Substitutions in a minibinder against an Oscillospiraceae terminase

Target, a terminase from Oscillospiraceae (possibly one domain): MTINGIEFDFSTLNANDVDRMLAAQTRQQERARTEGSRYTPESDYPAWLRFQCRIFMDYLDEVLGEGASEKLGLDGSNFNACLTVSKAFAEAMAAEKASVSALIHPAEERAQVSAAQAIPAPMNREQRRAAVKAHPAVVDFRAQEAAKATRRAQLKAELEALDNA

Starting minibinder, 88 residues: SLKEEAKKAFKELDKISKKYLSAAENGSSEGVEELLEEAEKVYKDTKDLVKRSSGKMSEIAQFLRNDAKTAEGYVQYYLLQVWQRAGQ

The predicted pose of the binder on its target:
Amino acid sequence: MTINGIEFDFSTLNANDVDRMLAAQTRQQERARTEGSRYTPESDYPAWLRFQCRIFMDYLDEVLGEGASEKLGLDGSNFNACLTVSKAFAEAMAAEKASVSALIHPAEERAQVSAAQAIPAPMNREQRRAAVKAHPAVVDFRAQEAAKATRRAQLKAELEALDNA
Amino acid sequence: SLKEEAKKAFKELDKISKKYLSAAENGSSEGVEELLEEAEKVYKDTKDLVKRSSGKMSEIAQFLRNDAKTAEGYVQYYLLQVWQRAGQ
């Protein structure tokens, strides 16, 4: 698989590679829940950014091979670089699946797209939505919003009461 | 005015929060990249507002700045999670 012009020993059609990716995602989520409970963007933004970079880089190195995150230009401090690489990896996986679908089912594309989709996916759409909705970051955001609601309303009222003179 | 700048920041953060939670409920990344840009802008604007504020206005501006930074962080993290799962 090529990502940003770099070759990696990974394929969405290799069951061992997919198993490794699923296990790595599970470990990253567990780290976010356990180690990550000490970090919020509000409490220490630089430390939170470094933590998110670290667990993502470890995820990439588990999936793509040791040193993969460094080859992709990640240094543990630039979270925008992590987002860019995550997008590139997702696009490479989608391109691989589309390429194989065209080879296997060139004449059946309009009728048999669901047969090509029978290639195992880690989660279906409903499972993905449930996993994202229950994700610690979404739950934590809702809790933060609820905890601020009274203070936010008080400050809005105080703002309206301020004299511009 | 400083008051109008603070009111605008409250409105933008309310909009960001609603769109983020709506995207999360649908398991979607549509429009979430734009929310990152919006949160970064609100953070920069409220950071500047803090520098120009005193007294109660400074308390309000600091709350808005911190809220914008929190929103930016959660939006960034959500995008990372969605992109990781896109190949599943």

The site is long and mostly helical. Binder helix 1 and the start of helix 3 lie along target residues V138 to L162, where F141, L155 and L159 sit among charged side chains. The rest of helix 3 crosses a largely nonpolar surface that includes target Y45, W48, F56, F79 and L83. All structures and outcomes here are model predictions, plausible but untested by experiment.

Each design is compared with the template, the best sequence so far, initially the starting minibinder. Substitutions are always in the binder, and target residues are labelled as such.

1. K69I+Q76E alters helix 3, where K69 rests on target Y45, and Q76 hydrogen-bonds to that tyrosine and touches target F79 and L83. Predicted affinity is essentially unchanged, and the template stays. Both new residues keep these contacts, suggesting that neither the lysine's charge nor the glutamine's amide is essential.

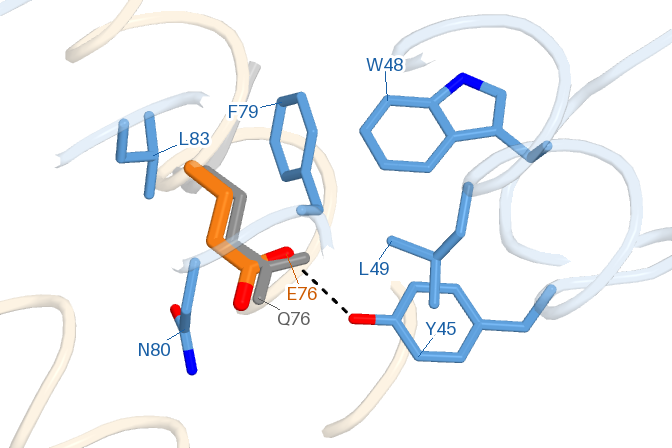
Q76E near target Y45, F79 and L83, with the old side chain gray, the new one orange and target residues blue. Only one of the repeated predictions is pictured each time, with dashes for its possible hydrogen bonds; the text counts only contacts that most of the models share.

2. W83S+R85A replaces a helix 3 tryptophan lying against target S86 and K87 and an arginine hydrogen-bonded to target Q29. The design ranks level with the template. S83 hydrogen-bonds to target S86 and K87, while A85 only grazes target Q25. The new bonds may offset the lost contacts.

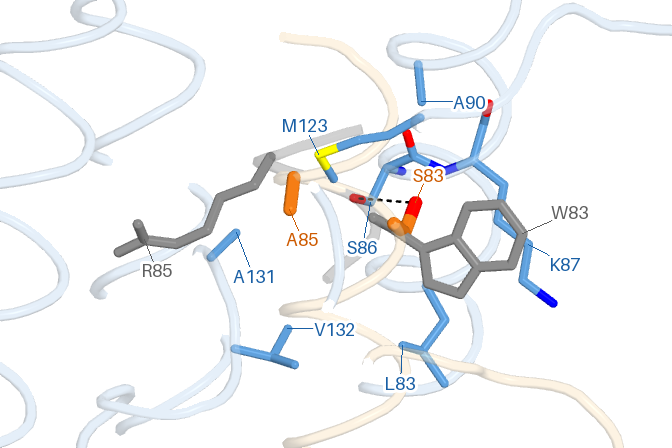
W83S+R85A with target S86, K87 and M123.

3. Y20T changes a helix 1 residue that packs against target F141. Predicted affinity decreases. The binder can no longer be placed reliably, so its contacts are unknown; threonine may be too small and polar to cover the phenyl ring.

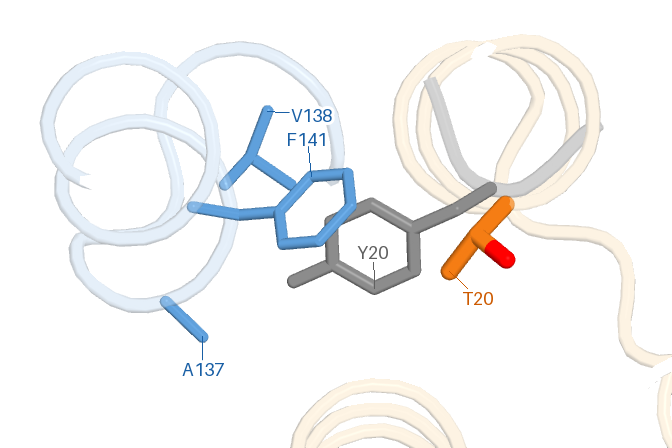
Y20T with target A137, V138 and F141.

4. Y20I replaces the same partner of target F141. The ranking hardly moves. I20 retains the contact, although neighbouring binder S17 loses its own. Read with design 3, this suggests that position 20 needs sufficient nonpolar surface, which need not be aromatic.

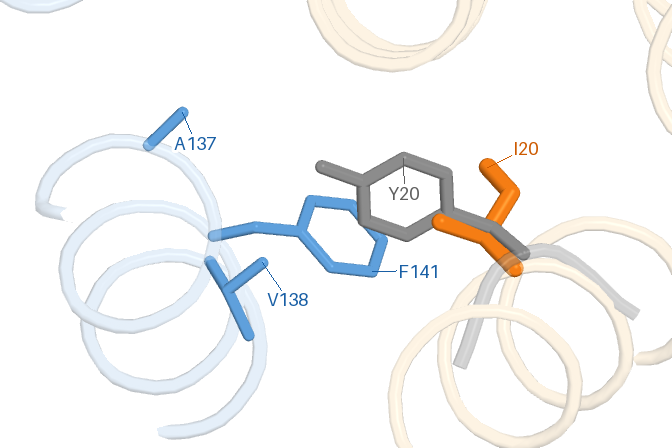
Y20I with target A137, V138 and F141.

5. L21F+Y74M affects both sides of the binder's contact with target F141. L21 in helix 1 also touches target R142, and Y74 in helix 3 meets target P41, A137, D140 and Q144. Little change in affinity is expected. F21 additionally reaches target V138 and E145, whereas M74 loses target A137 and Q144, so gains and losses may cancel.

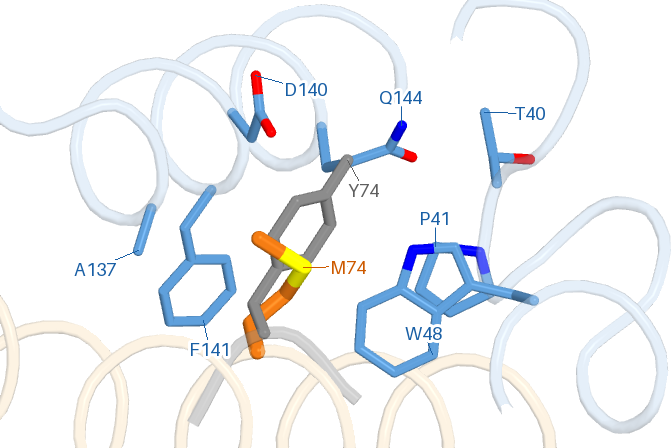
Y74M with target P41, D140 and F141.

6. Y74M+A86V replaces that tyrosine again, along with an alanine that grazes target A90. This design ranks alongside the template. M74 lies against target W48, D140 and F141, and V86 settles onto target A90. Flexible methionine apparently supplies much of the ring's packing.

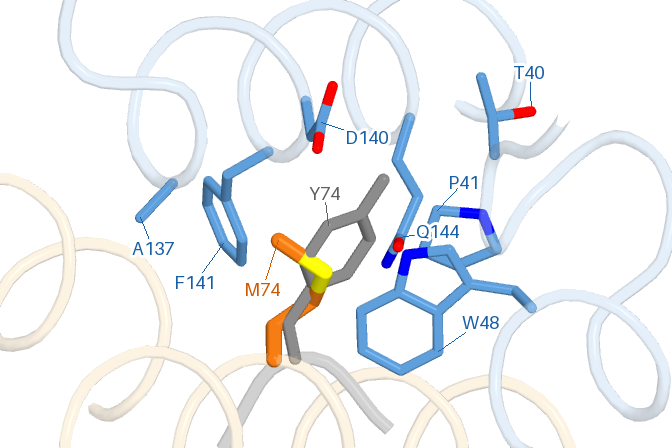
Y74M with target W48, D140 and F141.

7. W83Y exchanges the aromatic residue facing target S86 and K87. The substitution is expected to enhance affinity, and this design becomes the template. Y83 keeps both partners, and binder R85 now touches target M123. A smaller, hydroxyl-bearing ring may suit this polar patch, though the contacts do little to explain the gain.

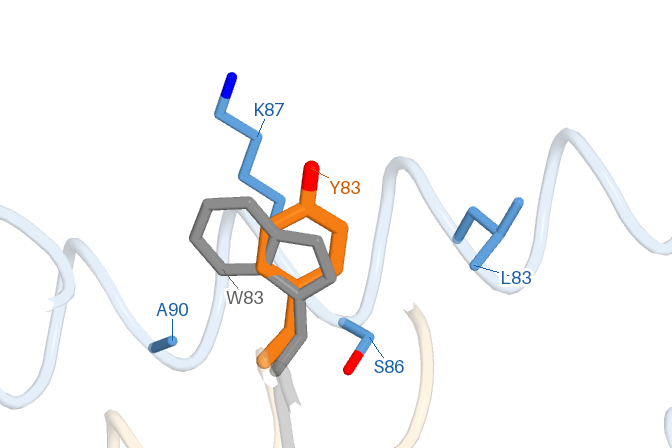
W83Y with target L83, S86, K87 and A90.

8. E59G+I60V falls early in helix 3, where E59 forms a salt bridge with target R151 and I60 contacts target L155 and L159. Predicted affinity holds steady. G59 has no lasting contact, V60 keeps only target L155, and binder K56 loses its bridge to target E158. These salt bridges appear dispensable.

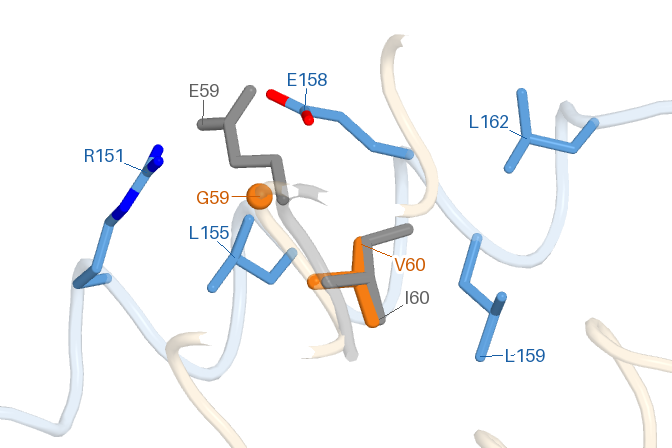
E59G+I60V with target R151, L155 and L159.

9. In Q76Y+Y77F, the outgoing glutamine hydrogen-bonds to target Y45, and the outgoing tyrosine meets target W48, Q52 and A137. The design ranks lower. Y76 loses the hydrogen bond but reaches target N80, while F77 adds target P136. A bulky ring at 76 or the missing hydroxyl at 77 could be responsible.

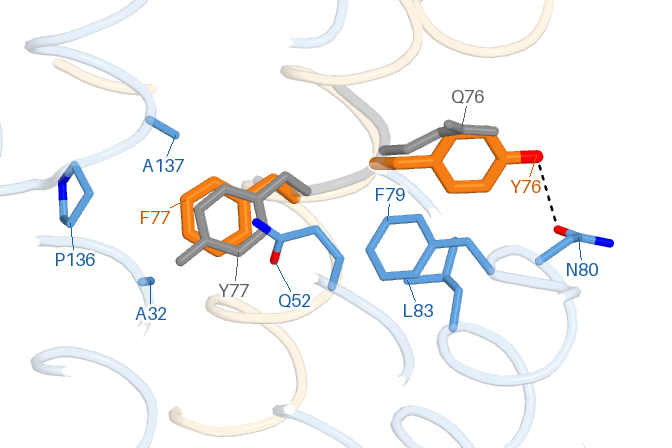
Q76Y+Y77F with target Q52, F79, L83 and A137.

10. K3E+G27N changes K3 in helix 1, which touches target L159 and hydrogen-bonds to the backbone of target E160 and L162, and a loop glycine grazing target R128 and V132. The rank is similar. E3 loses those bonds but still packs against target L159, and N27 meets target M123 and R128. A new salt bridge from binder K7 to target D163 may compensate.

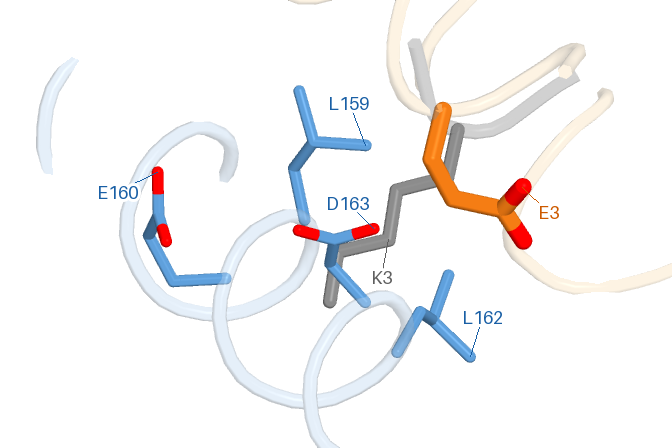
K3E with target L159, E160, L162 and D163.

11. G27R+A86Y enlarges that glycine and the alanine beside target A90, both only lightly in contact. The pair is expected to reduce affinity. R27 lies against target R128, and Y86 spreads over target A90, A94 and P120. Repulsion between the arginines, or the cost of accommodating the ring, may outweigh the added packing.

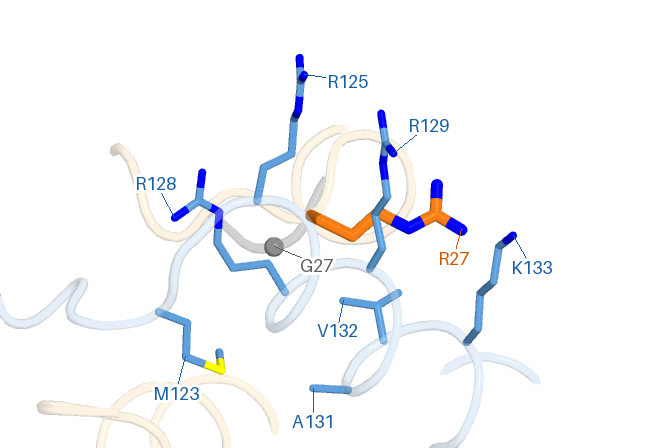
G27R with target R125, R128 and R129.

12. G73L+Y74I alters the middle of helix 3, where G73 skims target P41, Y45 and W48, and Y74 contacts target P41, A137, D140 and F141. Predicted affinity decreases sharply. No reliable bound structure emerges. Leucine may not fit where glycine allows close approach, although an effect of the branched isoleucine cannot be excluded.

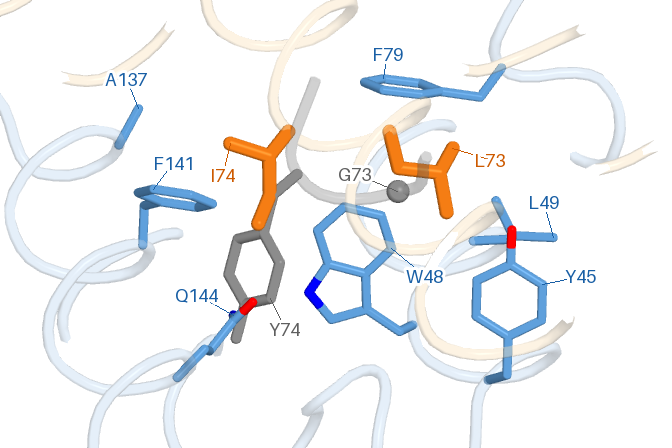
G73L+Y74I with target Y45, W48 and F141.

13. S28L+T70A replaces a loop serine at the edge of target R128 and a helix 3 threonine against target P41 and E42. The design ranks higher and becomes the template. L28 makes no persistent contact, A70 keeps target E42, and binder Y74 gains a hydrogen bond to that glutamate. Alanine may make room for this bond, but neither substitution is tested alone.

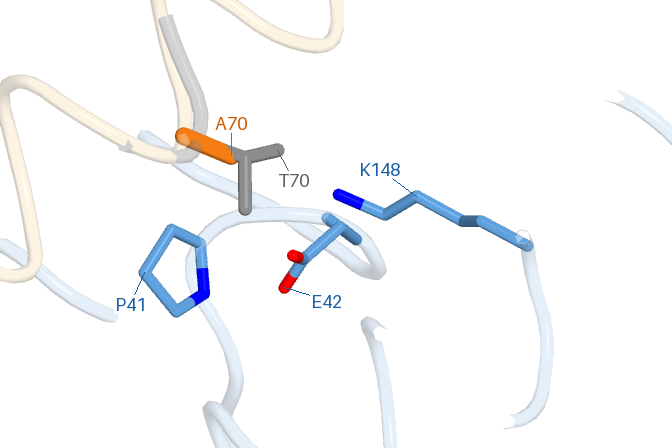
T70A with target P41, E42 and K148.

14. G27N+Y77Q changes the glycine near target R128 and V132 and the tyrosine against target W48, Q52 and A137. Predicted affinity increases greatly, and both substitutions enter the template. N27 only brushes target A131, Q77 packs against target W48 and F79, and binder Q76 loses its bond to target Y45. Slimmer glutamine may fit better beside these rings. G27N brings no evident gain in design 10, which points toward Y77Q without isolating it.

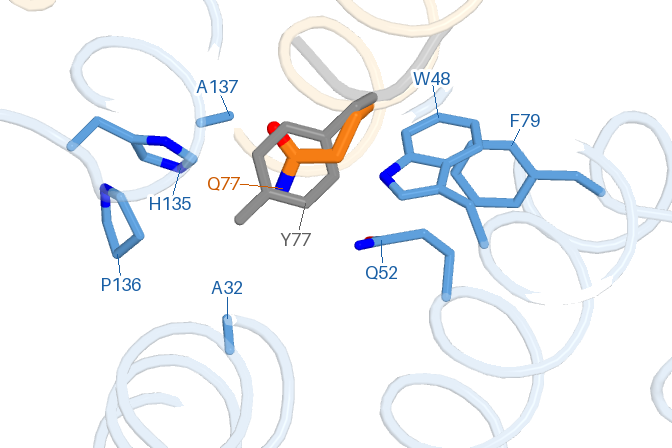
Y77Q with target W48, Q52 and F79.

15. K69R replaces the lysine resting on target Y45. No appreciable change in affinity is predicted. Arginine makes the same contact, as isoleucine does in design 1, so the side chain's hydrocarbon portion probably provides it.

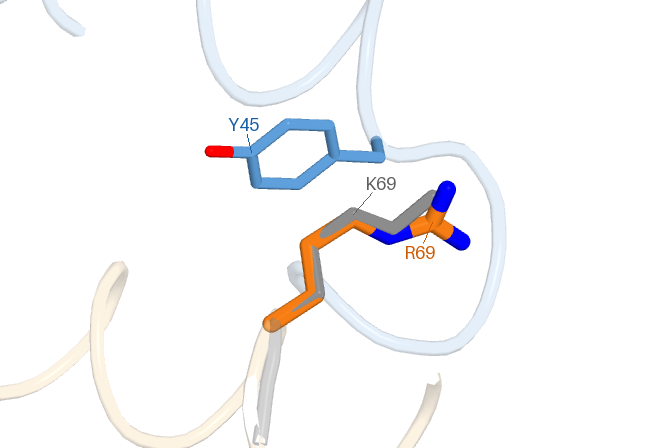
K69R with target Y45.

16. G73A+Q88S alters the glycine skimming target W48 and the terminal glutamine, which touches target L22 and hydrogen-bonds to target Q25 and K97. The design ranks about the same. A73 contacts target P41, Y45 and W48, while S88 keeps the bonds but loses target L22. Position 73 seems to have room for a methyl group.

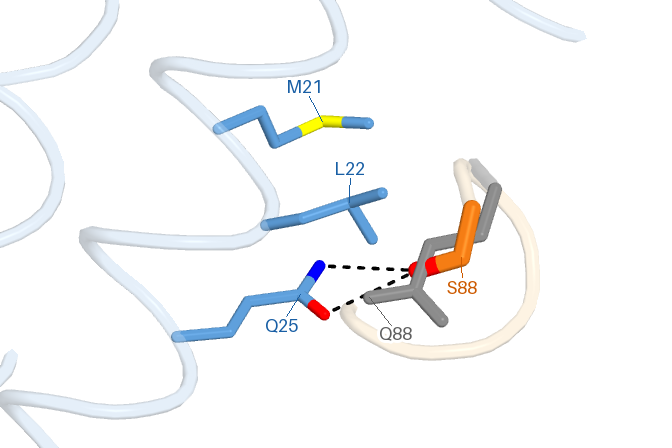
Q88S with target M21, L22 and Q25.

17. K3W+F10Q replaces the lysine bonded to the backbone of target E160 and L162 and a helix 1 phenylalanine set among target R152, L155, K156 and L159. It ranks far lower. W3 touches target L159 and L162 without hydrogen bonds, Q10 keeps only target L155 and K156, and binder K7 loses its salt bridge to target E160. Because design 10 tolerates losing the backbone bonds, reduced nonpolar packing at position 10 is a likely cause, though tryptophan's bulk may contribute.

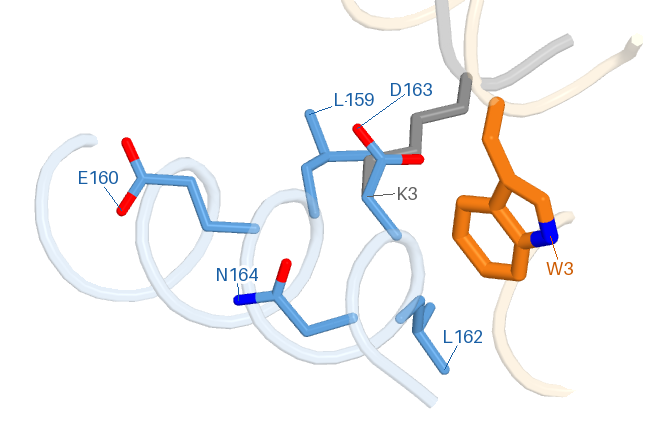
K3W with target L159, E160 and L162.

18. K69L+R85T changes the lysine on target Y45 and an arginine that now only grazes target Q25. Predicted affinity stays level, and the template is retained. L69 and T85 reproduce those contacts, consistent with two permissive positions.

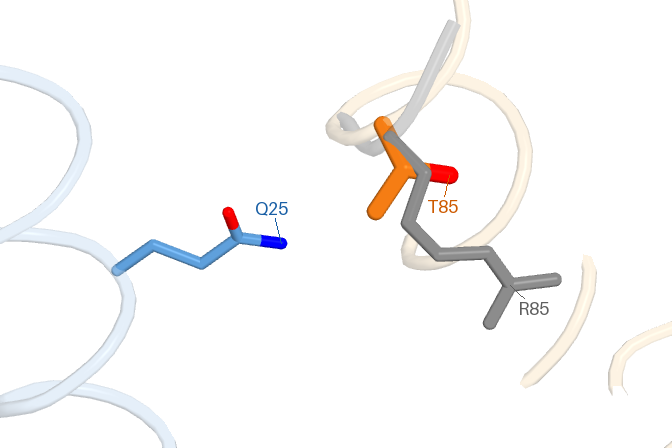
R85T with target Q25.

Design 14 is the best overall. It carries G27N+S28L+T70A+Y77Q+W83Y, ranks far higher than the starting minibinder and has a confidently modelled interface.

Final sequence: SLKEEAKKAFKELDKISKKYLSAAENNLSEGVEELLEEAEKVYKDTKDLVKRSSGKMSEIAQFLRNDAKAAEGYVQQYLLQVYQRAGQ

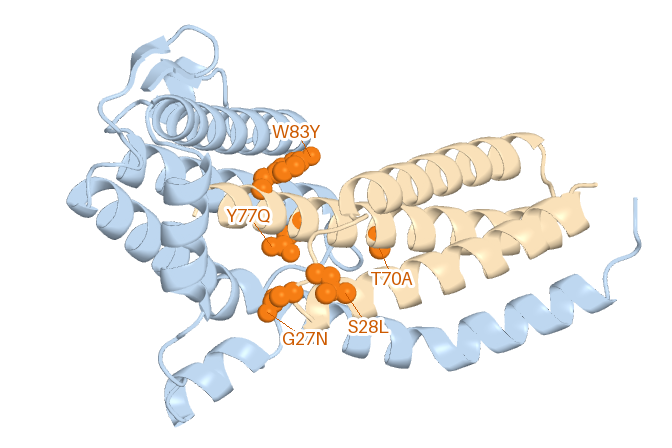
The final complex, with the target pale blue, the binder pale orange and side chains that differ from the start as orange spheres.

The predictions favor a binder that covers both nonpolar regions of this site. Binder F10, M57, I60 and F63 present hydrophobic side chains around target L155 and L159. Positions 20, 21 and 74 surround target F141 and suit sizeable aromatic or aliphatic residues. Binder L80 covers target F56, F79 and L83, and binder D67 pairs with target K148 and R152, although neither is varied here.

Along helix 3, the highest-ranked combination has small residues at 70 and 73, glutamine at 76 and 77, and tyrosine at 83, with asparagine and leucine at loop positions 27 and 28. Only the gain at 83 is traced to a single substitution. Positions 69 and 85 accept varied side chains. The predictions disfavor threonine at 20 and, on the evidence of paired substitutions, a polar residue at 10, bulk at 73 or 76, and arginine at 27 beside the target's own arginines.